# Designing a minibinder for a SUEL-type lectin domain

The target is a SUEL-type lectin domain-containing protein from Brassicaceae.

Target sequence: MDVPLHGHGKRILSGSTRSPRSDSGANGYTVCADTSEVQGKMMPPDFDCQQGDVISAIKFADYGQATGACGTYKRGKCGGRNTLNIVKKRCLGKGKCELLAPGKIFGPTNCKGTIRLVIEATCKKT

Starting binder sequence: NLREELEDLLEVVELAVPLLRYLRRTQGPNSPRVRFYTRRKRRYVRRAIRVAAEVAAEEGGGGAAA

Predicted complex (target, then binder):
């Protein structure tokens, strides 16, 4: 059975050629991390910029039950209260963003059911 | 802080065990997800061993520097 890879961080590398909605600066491109709990546990998301580039902006971040896909995320009814600020503090200016132990980092939620961590970020050349 | 990093790494390794058990059971030991998380767990285990050695050196030998 072929099950699509889900919950791993993904990089969207094609935004630089036609990037009508994700471009926030010169030579910028979008990367997304999108992972969900499995058995109530969440492995750290793994997203990074291309070699030599850094994370220049965090466009969206939610630790809860967001919907949508990279470029179209929308916040759900529940989630962590400070997710965006935490991601900005930990990730801005870095070539990769390591978020070990997401439950400790982002804190409790009021969600019932599976938690999804989504981050949409901009990378750019340094 | 080395001790905080070690604690976080150990938590990641601990959560990876039941996740891999579940994925092996449901998708088979050679599935792309099992391979991916096995490589990630191994990377985190190696890093945890390195950080643990640094913690031990700091506690056993680092006291002489204070």
């Amino acid at each position: 059975m072929d099950v699509p890879l889900h919950g791993h961080g993904k990089r969207i590398l094609s935004g630089s050629t036609r990037s009508p909605r994700s471009d926030s600066g010169a030579n910028g491109y979008t990367v997304c991390a999108d992972t969900s709990e499995v058995q109530g546990k969440m492995m750290p998301p793994d997203f990074d910029c291309q070699q030599g580039d850094v994370i220049s902006a965090i466009k969206f971040a939610d630790y809860g039950q967001a919907t949508g896909a990279c470029g179209t995320y929308k916040r759900g009814k529940c989630g962590g209260r400070n997710t965006l600020n935490i991601v900005k503090k930990r990730c801005l200016g870095k070539g990769k963003c390591e978020l070990l132990a997401p439950g400790k980092i982002f804190g409790p939620t009021n969600c019932k059911g599976t938690i999804r961590l989504v981050i949409e970020a901009t990378c750019k050349k340094t | 802080n080395l001790r905080e990093e070690l604690e976080d790494l150990l938590e990641v390794v601990e959560l990876a065990v039941p996740l891999l058990r579940y994925l092996r059971r449901t998708q088979g030991p050679n599935s792309p997800r099992v391979r991916f998380y096995t490589r990630r767990k191994r990377r985190y285990v190696r890093r945890a061993i390195r950080v643990a050695a640094e913690v031990a050196a700091e506690e056993g030998g680092g006291g002489a520097a204070a």

All structures and binding effects described here are computed predictions, and none is an experimental measurement.

## E11Q, R33L and Y44R

What happens when the binder takes E11Q in its first helix, with R33L and Y44R in its second? Predicted affinity decreases, so the starting design remains the current lead. Neither sequence settles into a reliable position on the target, which leaves no contacts to explain the difference.

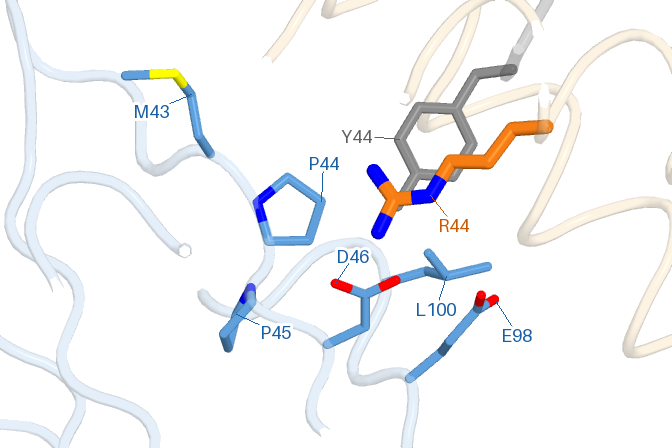
Y44R is shown near target Met43, Pro44, Glu98 and Leu100, with the old side chain gray, the new one orange and target residues blue. Each close-up shows one of several predicted models, with close polar atoms joined by dashes; some don't hold up in repeat predictions, and the text doesn't count them.

## R33K

Does it matter whether arginine or lysine supplies the positive charge at position 33 in the binder's second helix? With R33K, predicted affinity is essentially unchanged. The binder's placement stays uncertain, and the replacement is not kept.

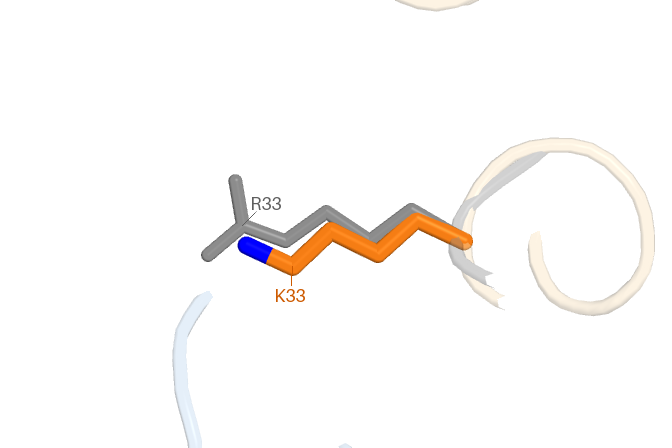
R33K is shown, with no target residue close enough to be drawn.

## E11M

What about E11M, which trades an acid in the binder's first helix for a flexible, nonpolar side chain? The modelled interaction is about as strong as before. There is still no dependable docking position, and the current lead keeps Glu11.

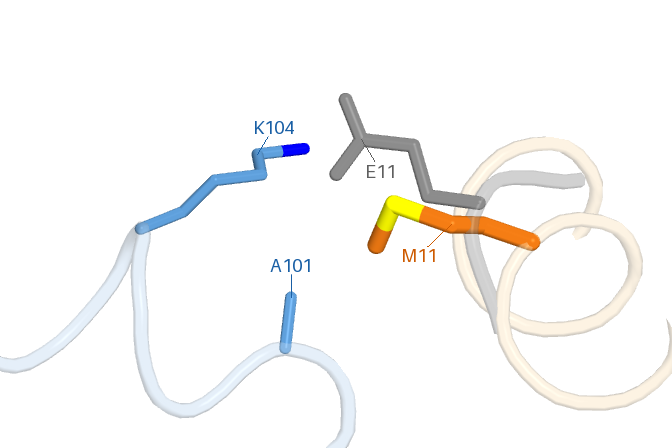
E11M is shown beside target Ala101 and Lys104.

## E11Y, Y44S and R47L

Suppose the binder gains a ring through E11Y, loses one through Y44S and gives up a charge through R47L: how does it fare? The modelled interaction gets weaker, and the candidate is set aside. With no trustworthy complex before or after, the cause remains open.

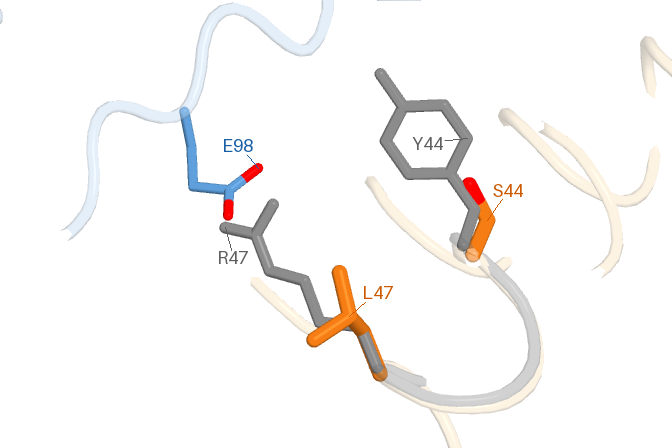
Y44S and R47L are shown with target Glu98.

## L19I

How much can L19I do, when it only moves a branch point in one side chain of the binder's first helix? Predicted affinity increases, and this candidate becomes the current lead.

The binder now has a well-defined position, with Ile19 resting against target Val38 and Lys41. Valine and the carbon stem of lysine both offer nonpolar surface, and isoleucine, which branches nearer the backbone, may fit it better than leucine. The binder lies mainly against target loops, around residues 38 to 46 and 98 to 101.

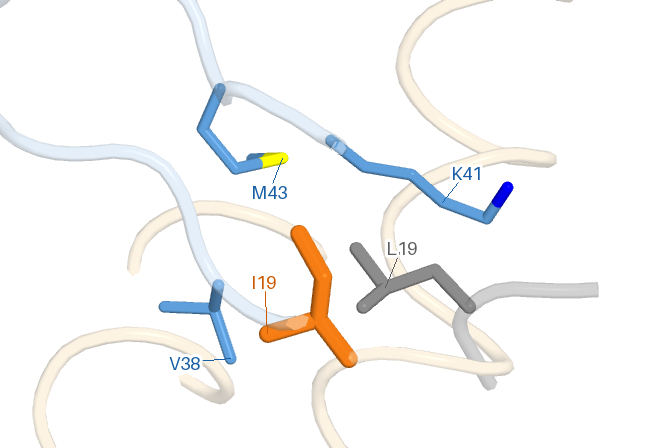
L19I is shown among target Val38, Lys41 and Met43.

## V12A

What follows from shortening a side chain in the binder's first helix with V12A? Predicted affinity decreases, and the current lead retains valine.

Binder Val12 touches a nonpolar patch made of target Met43, Pro44 and Leu100, whereas Ala12 reaches only Pro44. Elsewhere, binder Ile19 picks up target Met43, and binder Tyr44 forms a hydrogen bond to the backbone of target Pro44. In this sequence, those gains apparently do not make up for the lost packing.

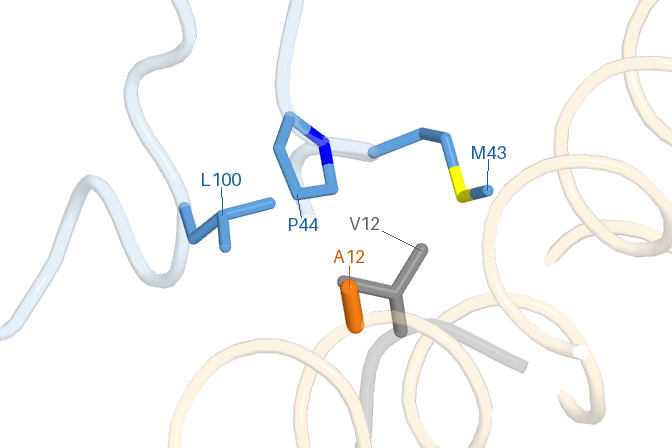
V12A is shown with target Met43, Pro44 and Leu100.

## Y22L

Can leucine stand in for tyrosine late in the binder's first helix, as in Y22L? The modelled interaction weakens, so the replacement is dropped.

Binder Tyr22 lies against target Val38 and Gln39; with leucine there, the binder's position becomes uncertain again. Tyrosine's broad ring and polar hydroxyl probably suit this mixed surface better than a shorter, purely aliphatic group.

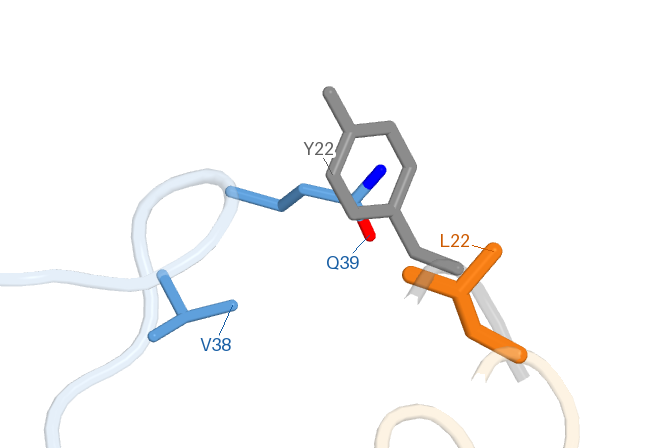
Y22L is shown next to target Val38 and Gln39.

## V12F, Y37I, R40W and R47W

How does the binder respond to V12F, Y37I, R40W and R47W together? Predicted affinity falls sharply, and none of them is kept.

The candidate has no reliable placement. In the current lead, binder Val12 covers the nonpolar patch and binder Tyr37 touches target Val38 and Met43. Binder Arg40 also meets Met43 and hydrogen-bonds to the backbone of target Pro44. Binder Arg47 forms a salt bridge with target Glu98, although it also sits near the like-charged target Lys96. Added bulk and lost positive charge are both plausible causes, but their effects cannot be separated.

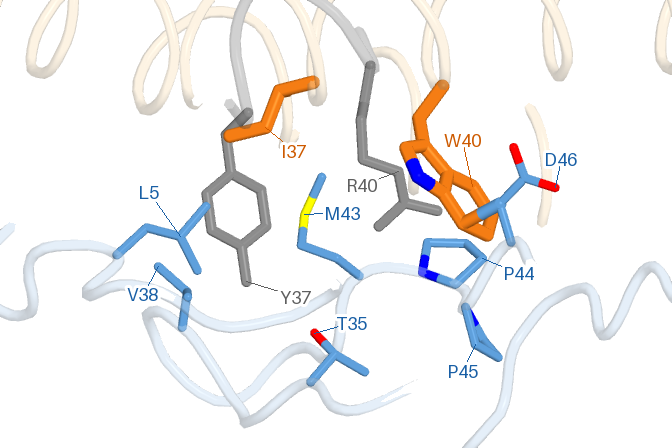
R40W and Y37I are shown with target residues including Val38, Met43, Pro44 and Asp46.

## V12Q

What if binder position 12 becomes longer and polar through V12Q? The modelled interaction gets much weaker, and Val12 stays.

Valine's contacts with target Met43, Pro44 and Leu100 give way to an uncertain complex. Glutamine would bring an amide onto a surface with few hydrogen-bond partners, and may also be too long for the space. Because this replacement comes alone, it is direct evidence that the position is selective.

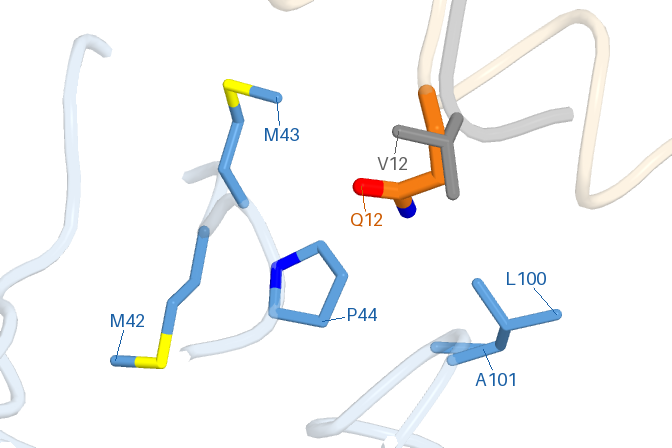
V12Q is shown with target Met42, Met43, Pro44, Leu100 and Ala101.

## V12I, A16L, I19Q and Y44H

What comes of combining V12I and A16L, which add bulk, with I19Q and Y44H, which add polarity? There is a large decrease in predicted affinity, and the current lead stands.

All these positions face the target. Binder Val12 and Tyr44 share target Met43, Pro44 and Leu100, binder Ala16 touches Met43, and binder Ile19 meets target Val38 and Lys41. The candidate no longer docks convincingly. It may crowd Met43 while giving up nonpolar packing on either side, though no single replacement can be blamed.

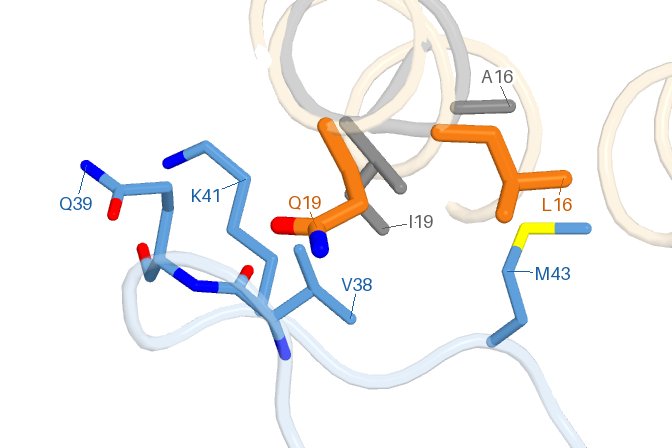
I19Q and A16L are shown with target Val38, Gln39, Lys41 and Met43.

## F36L

Where does F36L take the design, swapping a ring in the binder's second helix for a smaller nonpolar group? The modelled interaction gets stronger, and the current lead now carries F36L along with L19I.

Binder Phe36 only grazes target His8, while Leu36 settles against target Ser14. Binder Arg40 shifts too, gaining contact with target Asp46 and losing its hydrogen bond to the backbone of target Pro44. The smaller side chain may let this helix seat more comfortably.

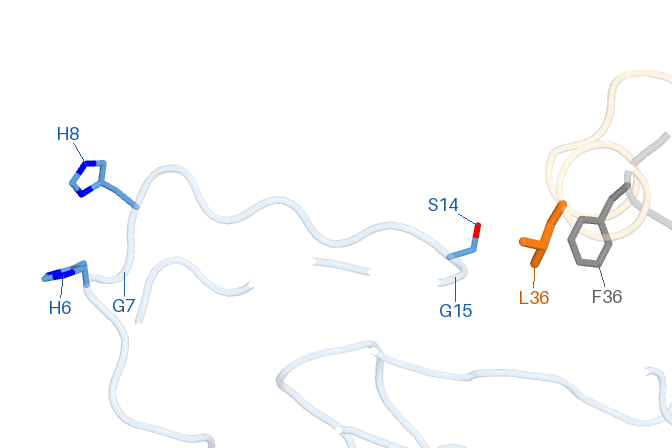
F36L is shown near target His6, Gly7, His8, Ser14 and Gly15.

## E5D, V12L, Y22I and L36F

How do E5D, V12L, Y22I and L36F play out, when each roughly preserves its residue's chemical character? Predicted affinity drops steeply, and the candidate is discarded.

Its position on the target is unresolved. In the current lead, binder Glu5 just brushes target Leu100, Val12 fits the nonpolar patch, and Leu36 touches target Ser14. Binder Tyr22 contacts target Val38 and Gln39 and hydrogen-bonds to the latter, which isoleucine's side chain cannot do. The candidate also undoes F36L, so several causes are possible.

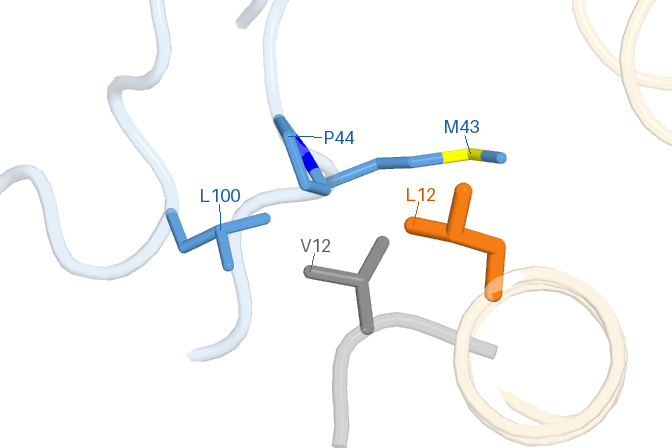
V12L is shown against target Met43, Pro44 and Leu100.

## V12A, L15N and R40K

What happens when V12A returns, this time with L15N and R40K? Predicted affinity increases, and all three replacements enter the current lead.

Binder Ala12 again keeps only target Pro44 from valine's patch. Binder Leu15 touches target Met43, but Asn15 lies against target Lys41 instead. At binder position 40, lysine gives up arginine's hydrogen bonds to target Thr35 and the backbone of Asp34, along with its contact with Pro45. It keeps the packing on target Met43 and Asp46 and the salt bridge to Asp46, and restores the hydrogen bond to the backbone of Pro44. Meanwhile, binder Ile19 gains target Met42, and binder Tyr44 loses Met43.

Since V12A alone lowers predicted affinity in an earlier design, its effect seems to depend on its neighbors, or else the other replacements outweigh it. Smaller side chains may together let the helices sit differently around the target loop.

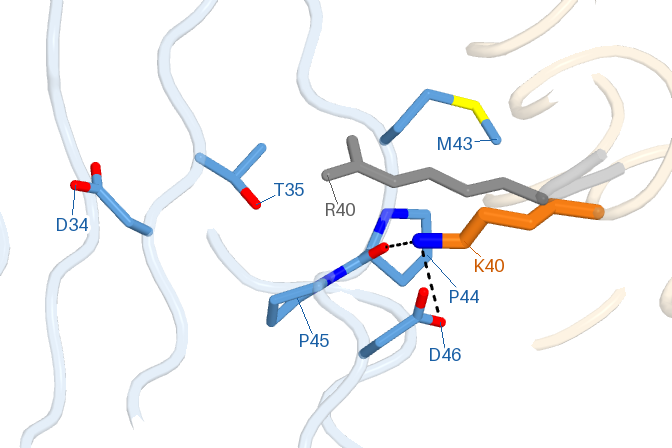
R40K is shown with target Asp34, Thr35, Met43, Pro44, Pro45 and Asp46.

## L9P, A16E, P18G and K41R

What is the effect of L9P, A16E and P18G in the binder's first helix, plus K41R in its second? The modelled interaction becomes far weaker, so the current lead is unchanged.

No dependable complex remains. Before the replacements, binder Leu9 rests on target Leu100, binder Ala16 on target Met43 and binder Pro18 on target Lys41, while binder Lys41 only skims Met43. A new proline can disrupt a helix, glycine offers little to pack with, and glutamate would put a charge against methionine. Any of these could contribute.

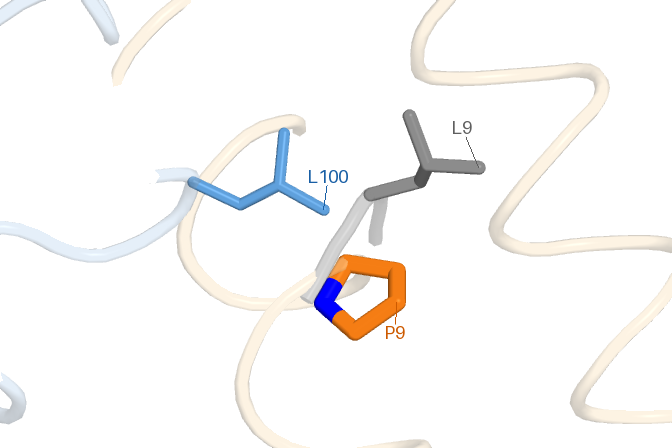
L9P is shown beside target Leu100.

## E11I, L20I, R33E and Y37N

How does the binder fare with E11I and L20I in its first helix and R33E and Y37N in its second? The modelled interaction strengthens, and the whole set is carried forward.

Binder Glu11 makes only glancing contact with target Ala101 and Lys104, whereas Ile11 packs against Ala101, a natural nonpolar partner. Binder Asn37 touches target Met43, as Tyr37 does in the previous design. Binder positions 20 and 33 have no lasting target contact before or after. The new packing at position 11 is an appealing explanation, but it is never tested alone, and E11M makes no difference in the starting design.

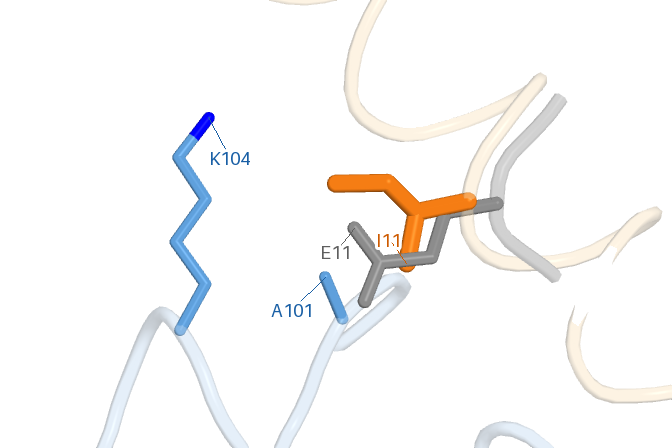
E11I is shown with target Ala101 and Lys104.

## N1S

Does N1S, in the loop at the binder's amino terminus, make a difference? Predicted affinity holds level, and Asn1 stays. Neither small polar side chain makes steady contact with the target, which fits the lack of effect.

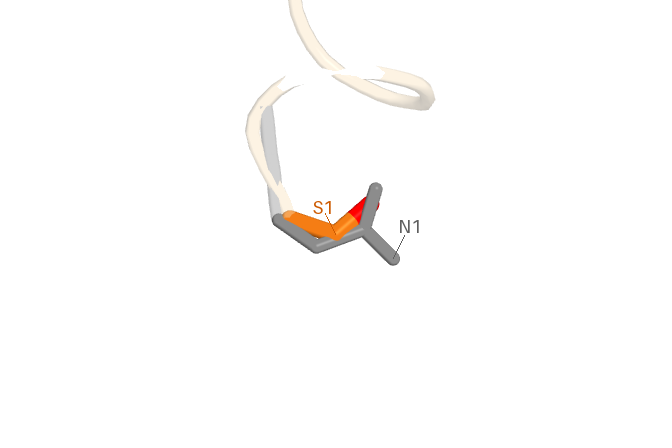
N1S is shown, with no target residue near enough to appear.

## E14D

And what of E14D, which shortens an acidic side chain in the binder's first helix? The modelled interaction is much the same, so Glu14 remains. The charge is preserved, and neither residue consistently touches the target.

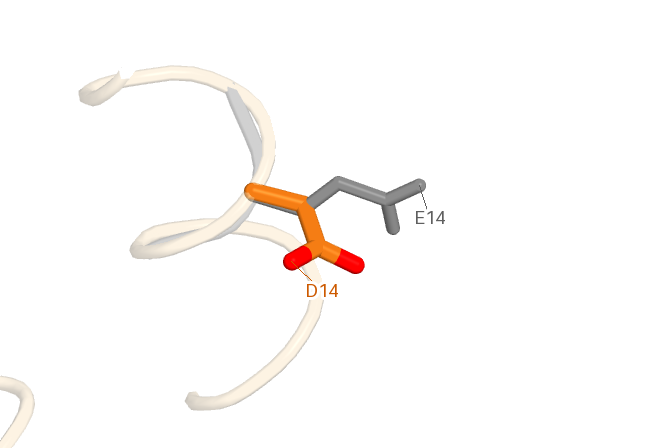
E14D is shown, with no target residue within drawing range.

## What this target wants from a binder

The best design overall carries E11I, V12A, L15N, L19I, L20I, R33E, F36L, Y37N and R40K. Its predicted affinity is far higher than that of the starting design, and its interface is modelled with confidence.

Final binder sequence: NLREELEDLLIAVENAVPIIRYLRRTQGPNSPEVRLNTRKKRRYVRRAIRVAAEVAAEEGGGGAAA

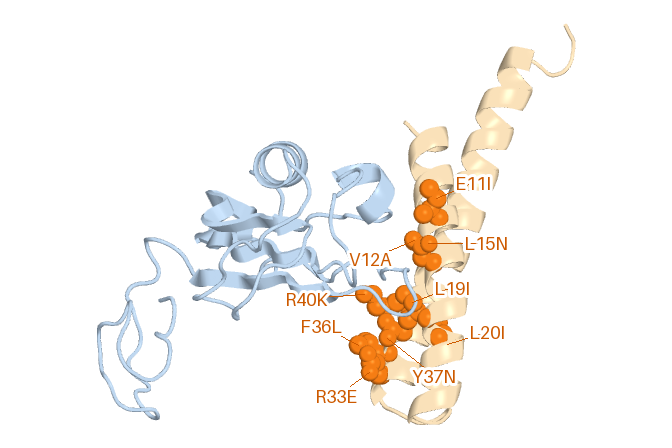
The whole final complex is shown, with the target pale blue, the binder pale orange and side chains that differ from the start as orange spheres.

The predictions favor a closely fitted, mostly nonpolar face on the binder's first helix. Isoleucine at position 19, supported by a lone replacement, covers target Val38, Lys41, Met42 and Met43. Binder Tyr22, also tested alone, lays its ring against target Val38 and Gln39. Small side chains appear to suit binder positions 12 and 16, where alanines meet target Pro44 and Leu100, and Met43, respectively. Binder Leu9 and Ile11 add packing on target Leu100 and Ala101, and Asn15 lies against target Lys41.

On the binder's second helix, Tyr44 covers target Pro44 and Leu100, while Asn37 and Lys40 flank target Met43. Leucine is favored over phenylalanine at position 36, although it makes no steady contact in the final complex.

Complementary charges border this core in the model. Binder Glu7 and Asp8 pair with Lys104 on a target helix, and binder Arg47 pairs with target Glu98. Binder Lys40 pairs with target Asp46 while hydrogen-bonding to the backbone of Pro44. None of these salt bridges is tested in isolation.

The predictions argue most directly against glutamine at binder position 12 and leucine at 22. With less certainty, since the replacements come in groups, they also disfavor anything larger than valine at 12, bulk or charge at 16, proline at 9, a polar residue at 19, and the loss of Tyr44 or of the positive charges at 40 and 47.